The nanobody covers a mostly helical surface of Gp63, a protein from Bacillota, where aromatic side chains lie among charged ones, with a loop at the edge. All structures and binding effects described here are computed, and however reasonable they look, none has been measured.

Target: MNKIEIPFRLPSLNQYINECRKNRYAGANMKKNVEKDIGWYINLLPVYEKPIKLHFIWIEENKRRDLDNVCWAKKFILDSMVKAGKLKDDNRNFVKGFRDDFEYGKSSKVILEIEEIK

Starting nanobody: ELQLVESGGGLVQAGGSLTVSCAASGFTFSTENMGWSRQAPGKERELVAGIISSGNTLYADTVKGRFTISRDNAKNTLYLQMNSLKPEDTAMYYCAREVLDEEEGGKIIIYWGQGTQVTVSG

Modelled complex:
Amino acid sequence: MNKIEIPFRLPSLNQYINECRKNRYAGANMKKNVEKDIGWYINLLPVYEKPIKLHFIWIEENKRRDLDNVCWAKKFILDSMVKAGKLKDDNRNFVKGFRDDFEYGKSSKVILEIEEIK
Amino acid sequence: ELQLVESGGGLVQAGGSLTVSCAASGFTFSTENMGWSRQAPGKERELVAGIISSGNTLYADTVKGRFTISRDNAKNTLYLQMNSLKPEDTAMYYCAREVLDEEEGGKIIIYWGQGTQVTVSG
Repeated sequence: MNKIEIPFRLPSLNQYINECRKNRYAGANMKKNVEKDIGWYINLLPVYEKPIKLHFIWIEENKRRDLDNVCWAKKFILDSMVKAGKLKDDNRNFVKGFRDDFEYGKSSKVILEIEEIK
Repeated sequence: ELQLVESGGGLVQAGGSLTVSCAASGFTFSTENMGWSRQAPGKERELVAGIISSGNTLYADTVKGRFTISRDNAKNTLYLQMNSLKPEDTAMYYCAREVLDEEEGGKIIIYWGQGTQVTVSG
């Protein structure tokens, strides 16, 4: 399947920075825990041998978080895809672009849609 | 030592139900993300259901609405309840544990048990 849903809220950039300020391990621990939790959802994706484009639909319960802070969480998703072997690397040879859309809903989630190029 | 031991497989008629179990030992079960994969003859292994430590679940589209994953932390046991079974559900079913490797650069590693065979006839 080229579409998955991660049915929970991912940390924003500001939350990640706040963890990094606590000590040099806290940020890495947050990233590790997030990647572990989303790992099963990432495992529903096929292995992408060709370059991809990604479309993220960020669903928030309220307007409290600025959109650029919300969509930063794609870093967790891209890193998880590499760590799970779904993508060889997240550099420009393999990731050709991404699009972010934002919606409000009853529960926080992110919907990821992937298109292989050629 | 880490062990995942599946049981409860067998032969079942199409439209029937079956529950498979996974007994886990050698790690703190309640904190781990667990799942079920399956492999049919001549096919690749596929993830069919997962449950993370927070209780959130996921299902492959092919089993959504028919299969239910659950865990009993007191018994260190993972379950997969399979309803409305079809011949295409015939496969070896594997209990799976997701681990993030602690080494620099980290990898997501999945440990599997030996599997339990589910055969759906009709």

Numbering runs sequentially along each chain, not by an antibody scheme. Each mutant carries swaps in the binder and is compared with the parent, the best design so far.

## Mutant 1

Q: What do I52G in CDR2 and I108V in CDR3 do?

A: Predicted binding is greatly reduced. Binder Ile52 lay against target Phe8 and Asp37, and binder Ile108 against target Lys83 and Ala84. Both swaps remove nonpolar bulk, a plausible cost, but the mutant cannot be placed reliably.

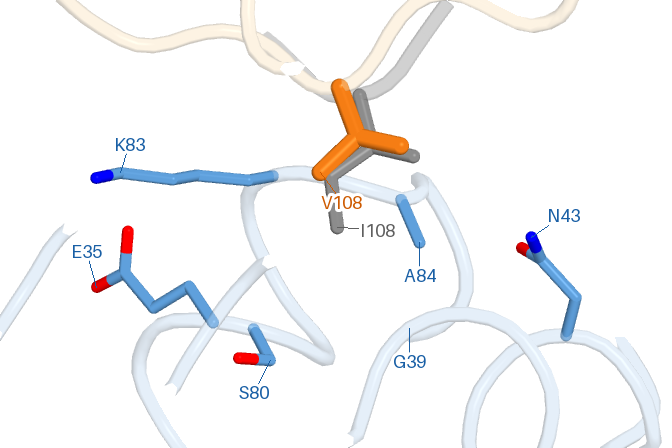
I108V near target Lys83 and Ala84, with the old side chain gray, the new one orange and target residues blue. Each close-up shows one of several predicted models, with close polar atoms joined by dashes; the text counts only contacts that most of the models share.

## Mutant 2

Q: What about E32S in CDR1 with I108L?

A: This is expected to be a much stronger binder, and becomes the parent. Binder Ser32 gives up a salt bridge to target Lys36. The leucine keeps isoleucine's packing and backbone hydrogen bond to target Lys83, while binder Ile52 gains target Trp40 and Tyr41. Better aromatic packing may explain the gain, though neither swap can be credited alone.

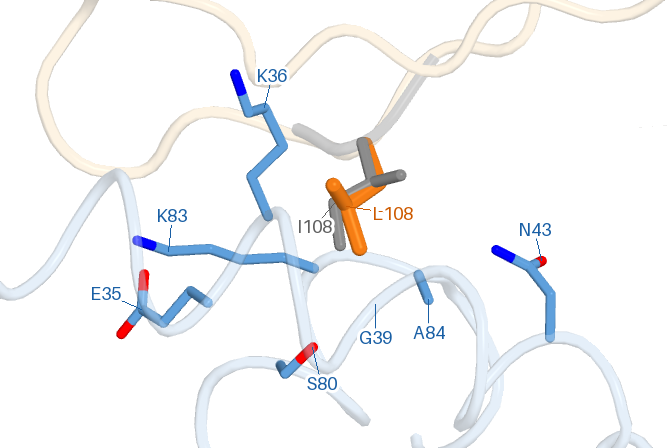
I108L beside target Lys36, Lys83 and Ala84.

## Mutant 3

Q: How do M34V in CDR1 and E98Q in CDR3 fare?

A: Predicted binding is improved, and both are kept. Binder residue 34 still bonds through its backbone to target Trp40. Binder Gln98 retains Trp40 and trades packing against target Lys36 and Gly39 for hydrogen bonds to the Lys36 backbone and target Asn43. An amide can donate such bonds, unlike a carboxylate, which may suit this helix.

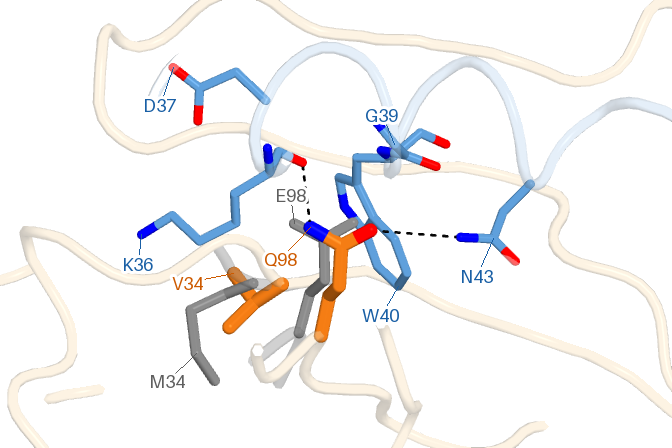
E98Q and M34V with target Lys36, Trp40 and Asn43.

## Mutant 4

Q: What follows from Q98Y and G106E, both in CDR3?

A: The mutant scores far below the parent. No trustworthy complex emerges, but tyrosine may be too bulky to reproduce glutamine's hydrogen bonds. Binder Gly106 only grazed target Lys83, and glutamate's effect there is unknown.

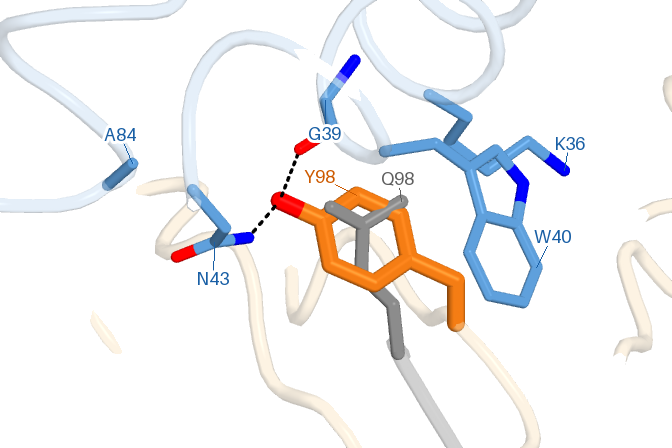
Q98Y among target Lys36, Gly39, Trp40 and Asn43.

## Mutant 5

Q: And S53K in CDR2 with Q98H?

A: These are expected to hurt badly, and the binder's placement becomes uncertain. Binder Ser53 lightly touched target Asp37, so lysine might seem attractive, but a rigid histidine may miss the bonds that glutamine made.

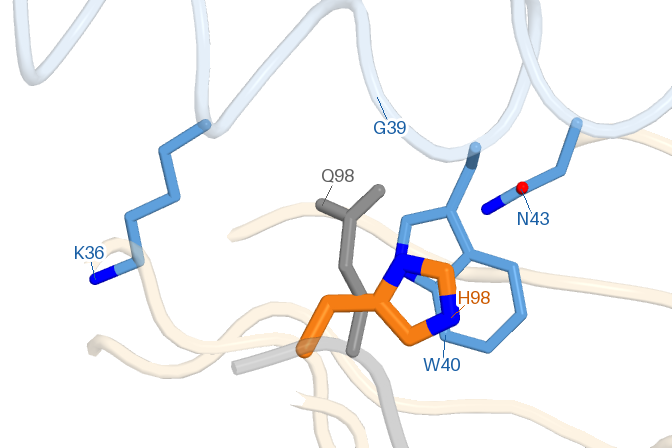
Q98H beside target Lys36, Trp40 and Asn43.

## Mutant 6

Q: What happens with N56Y in CDR2 and G106D?

A: The mutant scores above the parent and replaces it. Binder Asn56 met only target Pro7, whereas tyrosine also reaches target Phe8, plausibly because a ring suits this nonpolar loop. Binder Asp106 rests against target Lys32 and Lys83, whose charge it complements. Either swap could be responsible.

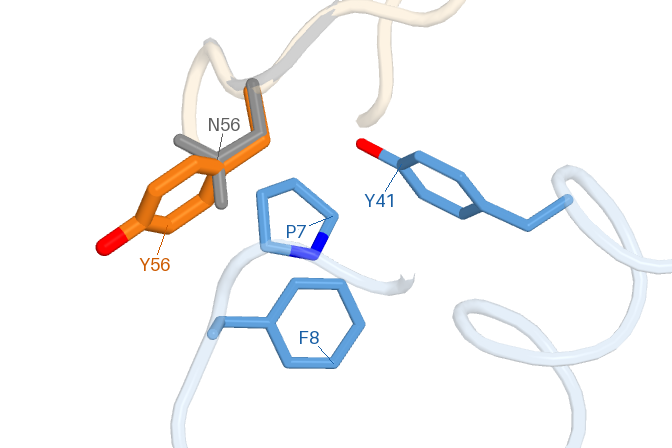
N56Y with target Pro7, Phe8 and Tyr41.

## Mutant 7

Q: How does CDR1 respond to V34W and G35V?

A: A much weaker binder is expected. Both positions adjoined target Trp40, the valine through a backbone bond and the glycine only faintly. Added bulk may crowd that ring, though there is no dependable structure to check.

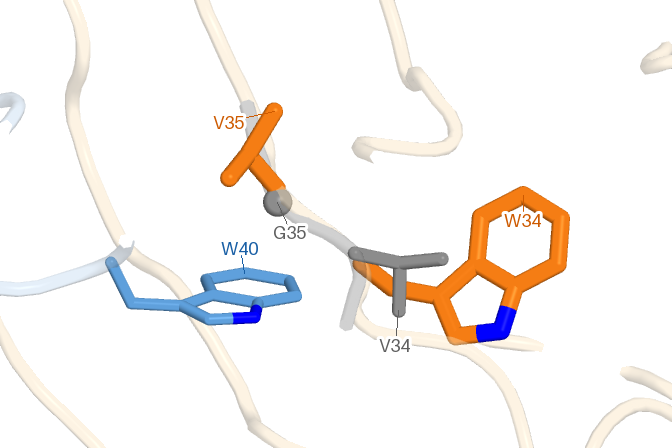
G35V and V34W next to target Trp40.

## Mutant 8

Q: What do N33T in CDR1 and T57N in CDR2 change?

A: Predicted binding is sharply reduced. Binder residue 33 still meets target Trp40 but loses its hydrogen bond to target Asp37. The backbone bonds from binder residues 57 and 34 to target Tyr41 and Trp40 also go. New bonds from binder Ser53 to Asp37 apparently cannot compensate.

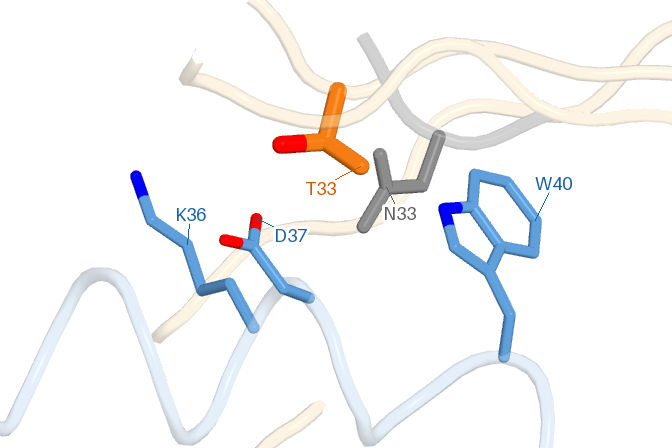
N33T near target Lys36, Asp37 and Trp40.

## Mutant 9

Q: Where do T57V and Q98I leave the design?

A: It scores far below the parent. Binder Ile98 contacts target Gly39 and Trp40 but cannot hydrogen-bond to the target's Lys36 backbone as glutamine did. Binder residues 57 and 34 lose their backbone bonds too, suggesting that nonpolar contact is a poor substitute here.

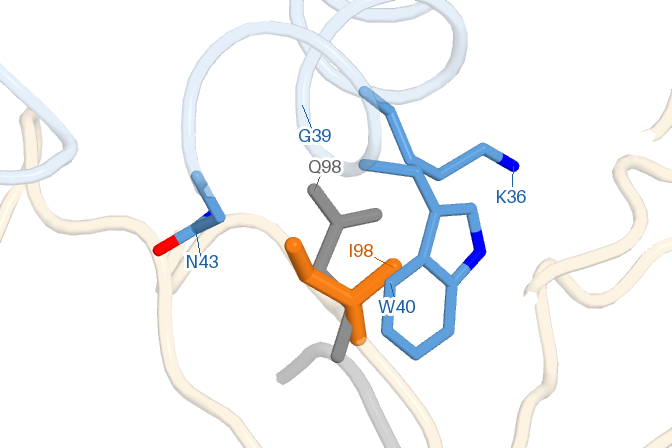
Q98I among target Lys36, Gly39 and Trp40.

## Mutant 10

Q: What is the effect of V34M with Y56F?

A: Predicted binding is essentially unchanged, so the parent stays. Binder Met34 keeps the backbone bond to target Trp40. Phenylalanine covers target Pro7 and Phe8 as tyrosine did, suggesting the hydroxyl is dispensable.

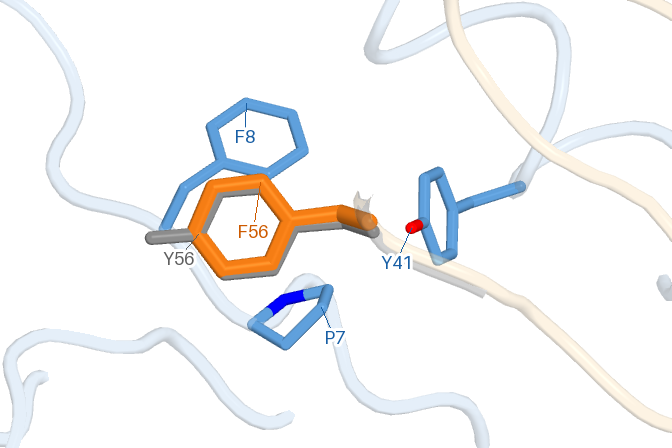
Y56F beside target Pro7 and Phe8.

## Mutant 11

Q: How do L58W and Y59L in CDR2 compare?

A: They are expected to hurt greatly. Binder Leu58 spanned target Trp40, Tyr41 and Leu44, whereas tryptophan reaches only Tyr41. Binder residue 59 loses its slight contact with Leu44. The backbone bonds of binder Val34 and Thr57 vanish, perhaps because the larger ring props the surfaces apart.

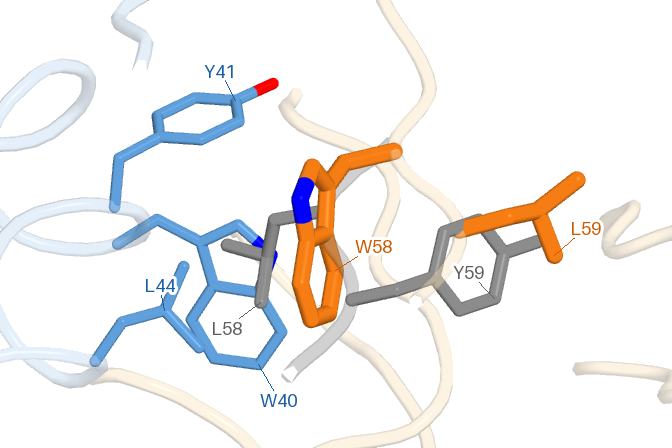
L58W and Y59L with target Trp40, Tyr41 and Leu44.

## Mutant 12

Q: What if V34T accompanies Y56F?

A: The mutant scores about level with the parent and is not kept. Both positions retain their contacts. Binder residue 34 meets target Trp40 through its backbone, which may be why methionine, valine and threonine all serve, even if tryptophan may be too large.

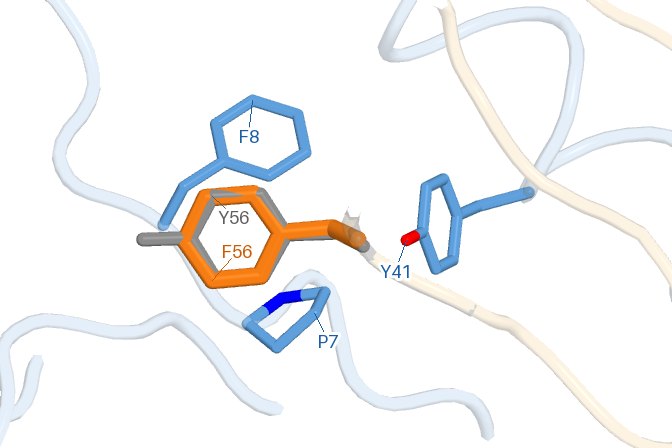
Y56F near target Pro7, Phe8 and Tyr41.

## Mutant 13

Q: What comes of T31N in CDR1 and I51V in CDR2?

A: No real change in binding is predicted, and the parent stands. Binder Asn31 turns a faint contact with target Lys36 into a backbone hydrogen bond, without evident benefit. Binder residue 51 only skims target Trp40 either way.

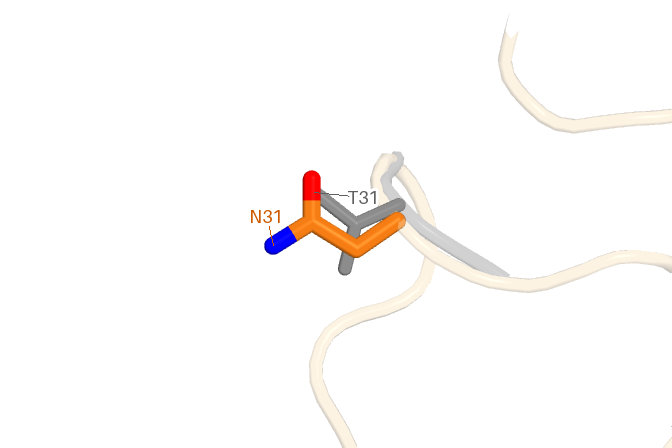
T31N, with no target residue near enough to draw.

## Mutant 14

Q: How does Y56F fare alongside I110P in CDR3?

A: This is expected to be a far weaker binder. The phenylalanine keeps its loop contacts, but binder Pro110 loses isoleucine's contact with target Trp40, as do binder Val34 and Ile52 their own. Since Y56F was tolerated in other pairings, proline is the likely cause, perhaps by distorting the backbone.

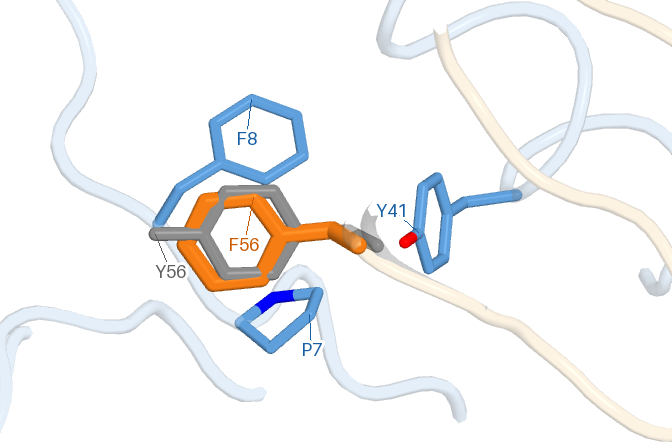
Y56F with target Pro7, Phe8 and Tyr41.

## Mutant 15

Q: What do G50W and L58N do in CDR2?

A: Predicted binding is heavily reduced, and the binder shifts. Where glycine hardly made contact, binder Trp50 meets target Trp40 and bonds to target Tyr41. However, binder Asn58 surrenders leucine's broad packing, and binder Val34 loses its backbone bond. The new ring may displace more than it adds.

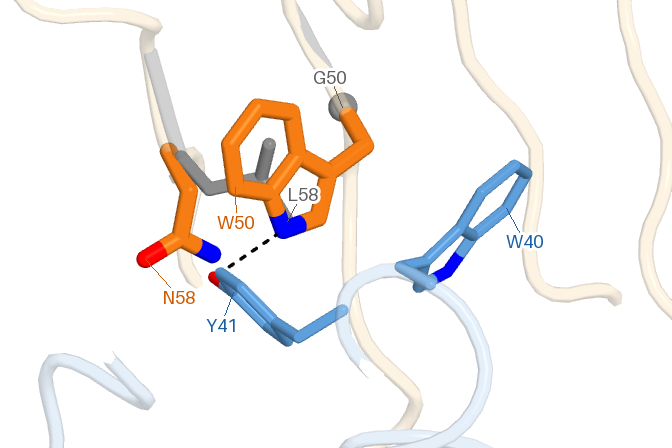
G50W and L58N near target Trp40 and Tyr41, with the old binder laid onto the new pose.

## Mutant 16

Q: What results from S32E with I109V in CDR3?

A: Predicted binding is about the same, and neither swap is kept. Binder Glu32 merely brushes target Lys36, and binder residue 109 has no lasting target contact before or after. This hints that I108L mattered more in mutant 2, although the background now differs.

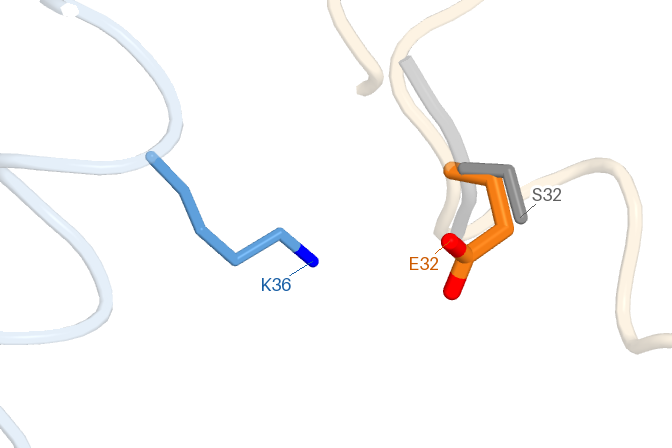
S32E beside target Lys36.

## Mutant 17

Q: What about G35N with L58I?

A: The mutant scores far below the parent and has no reliable placement. Asparagine may crowd target Trp40 where glycine left room, or isoleucine's different branching may spoil leucine's fit against target Trp40, Tyr41 and Leu44.

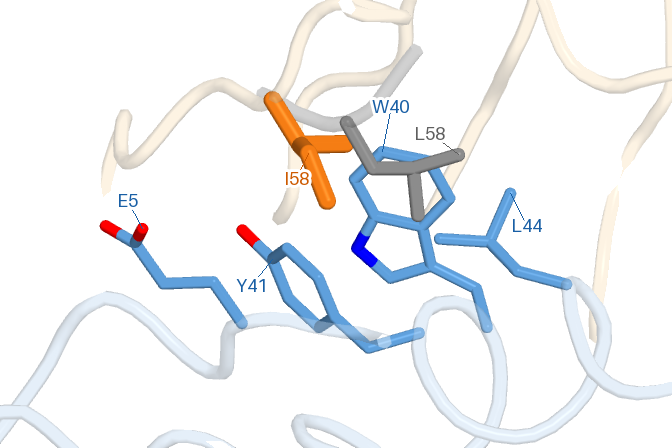
L58I among target Trp40, Tyr41 and Leu44.

## What the target wants

The best design is mutant 6, carrying E32S, M34V, N56Y, E98Q, G106D and I108L. It is expected to be a much stronger binder than the start.

Final nanobody: ELQLVESGGGLVQAGGSLTVSCAASGFTFSTSNVGWSRQAPGKERELVAGIISSGYTLYADTVKGRFTISRDNAKNTLYLQMNSLKPEDTAMYYCARQVLDEEEGDKLIIYWGQGTQVTVSG

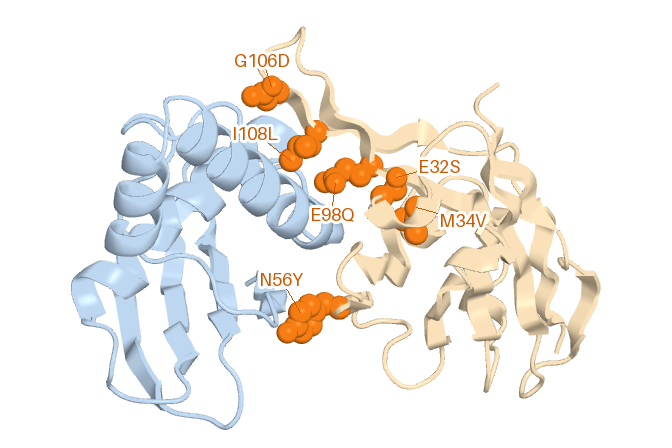
The whole final complex, with the target pale blue, the binder pale orange and side chains that differ from the start as orange spheres.

The predictions favor a close, largely aliphatic fit around target Trp40 and Tyr41, supplied by binder Leu47, Ile52, Leu58, Ala96 and Ile110. Hydrogen bonds support it, from the backbones of binder residues 34 and 57 and from binder Asn33 and Gln98. At the edges, they favor an aromatic ring at binder position 56 against target Pro7 and Phe8, leucine at 108 against target Lys83 and Ala84, and acidic residues at 102 and 106 near target Lys32.

Binder positions 31, 32, 34, 51 and 109 appear to tolerate modest changes. Because swaps came in pairs, individual blame is uncertain, but the predictions disfavor added bulk at binder Gly35 and Gly50, glycine at 52, proline at 110, rings or a nonpolar side chain at 98, and replacing Leu58.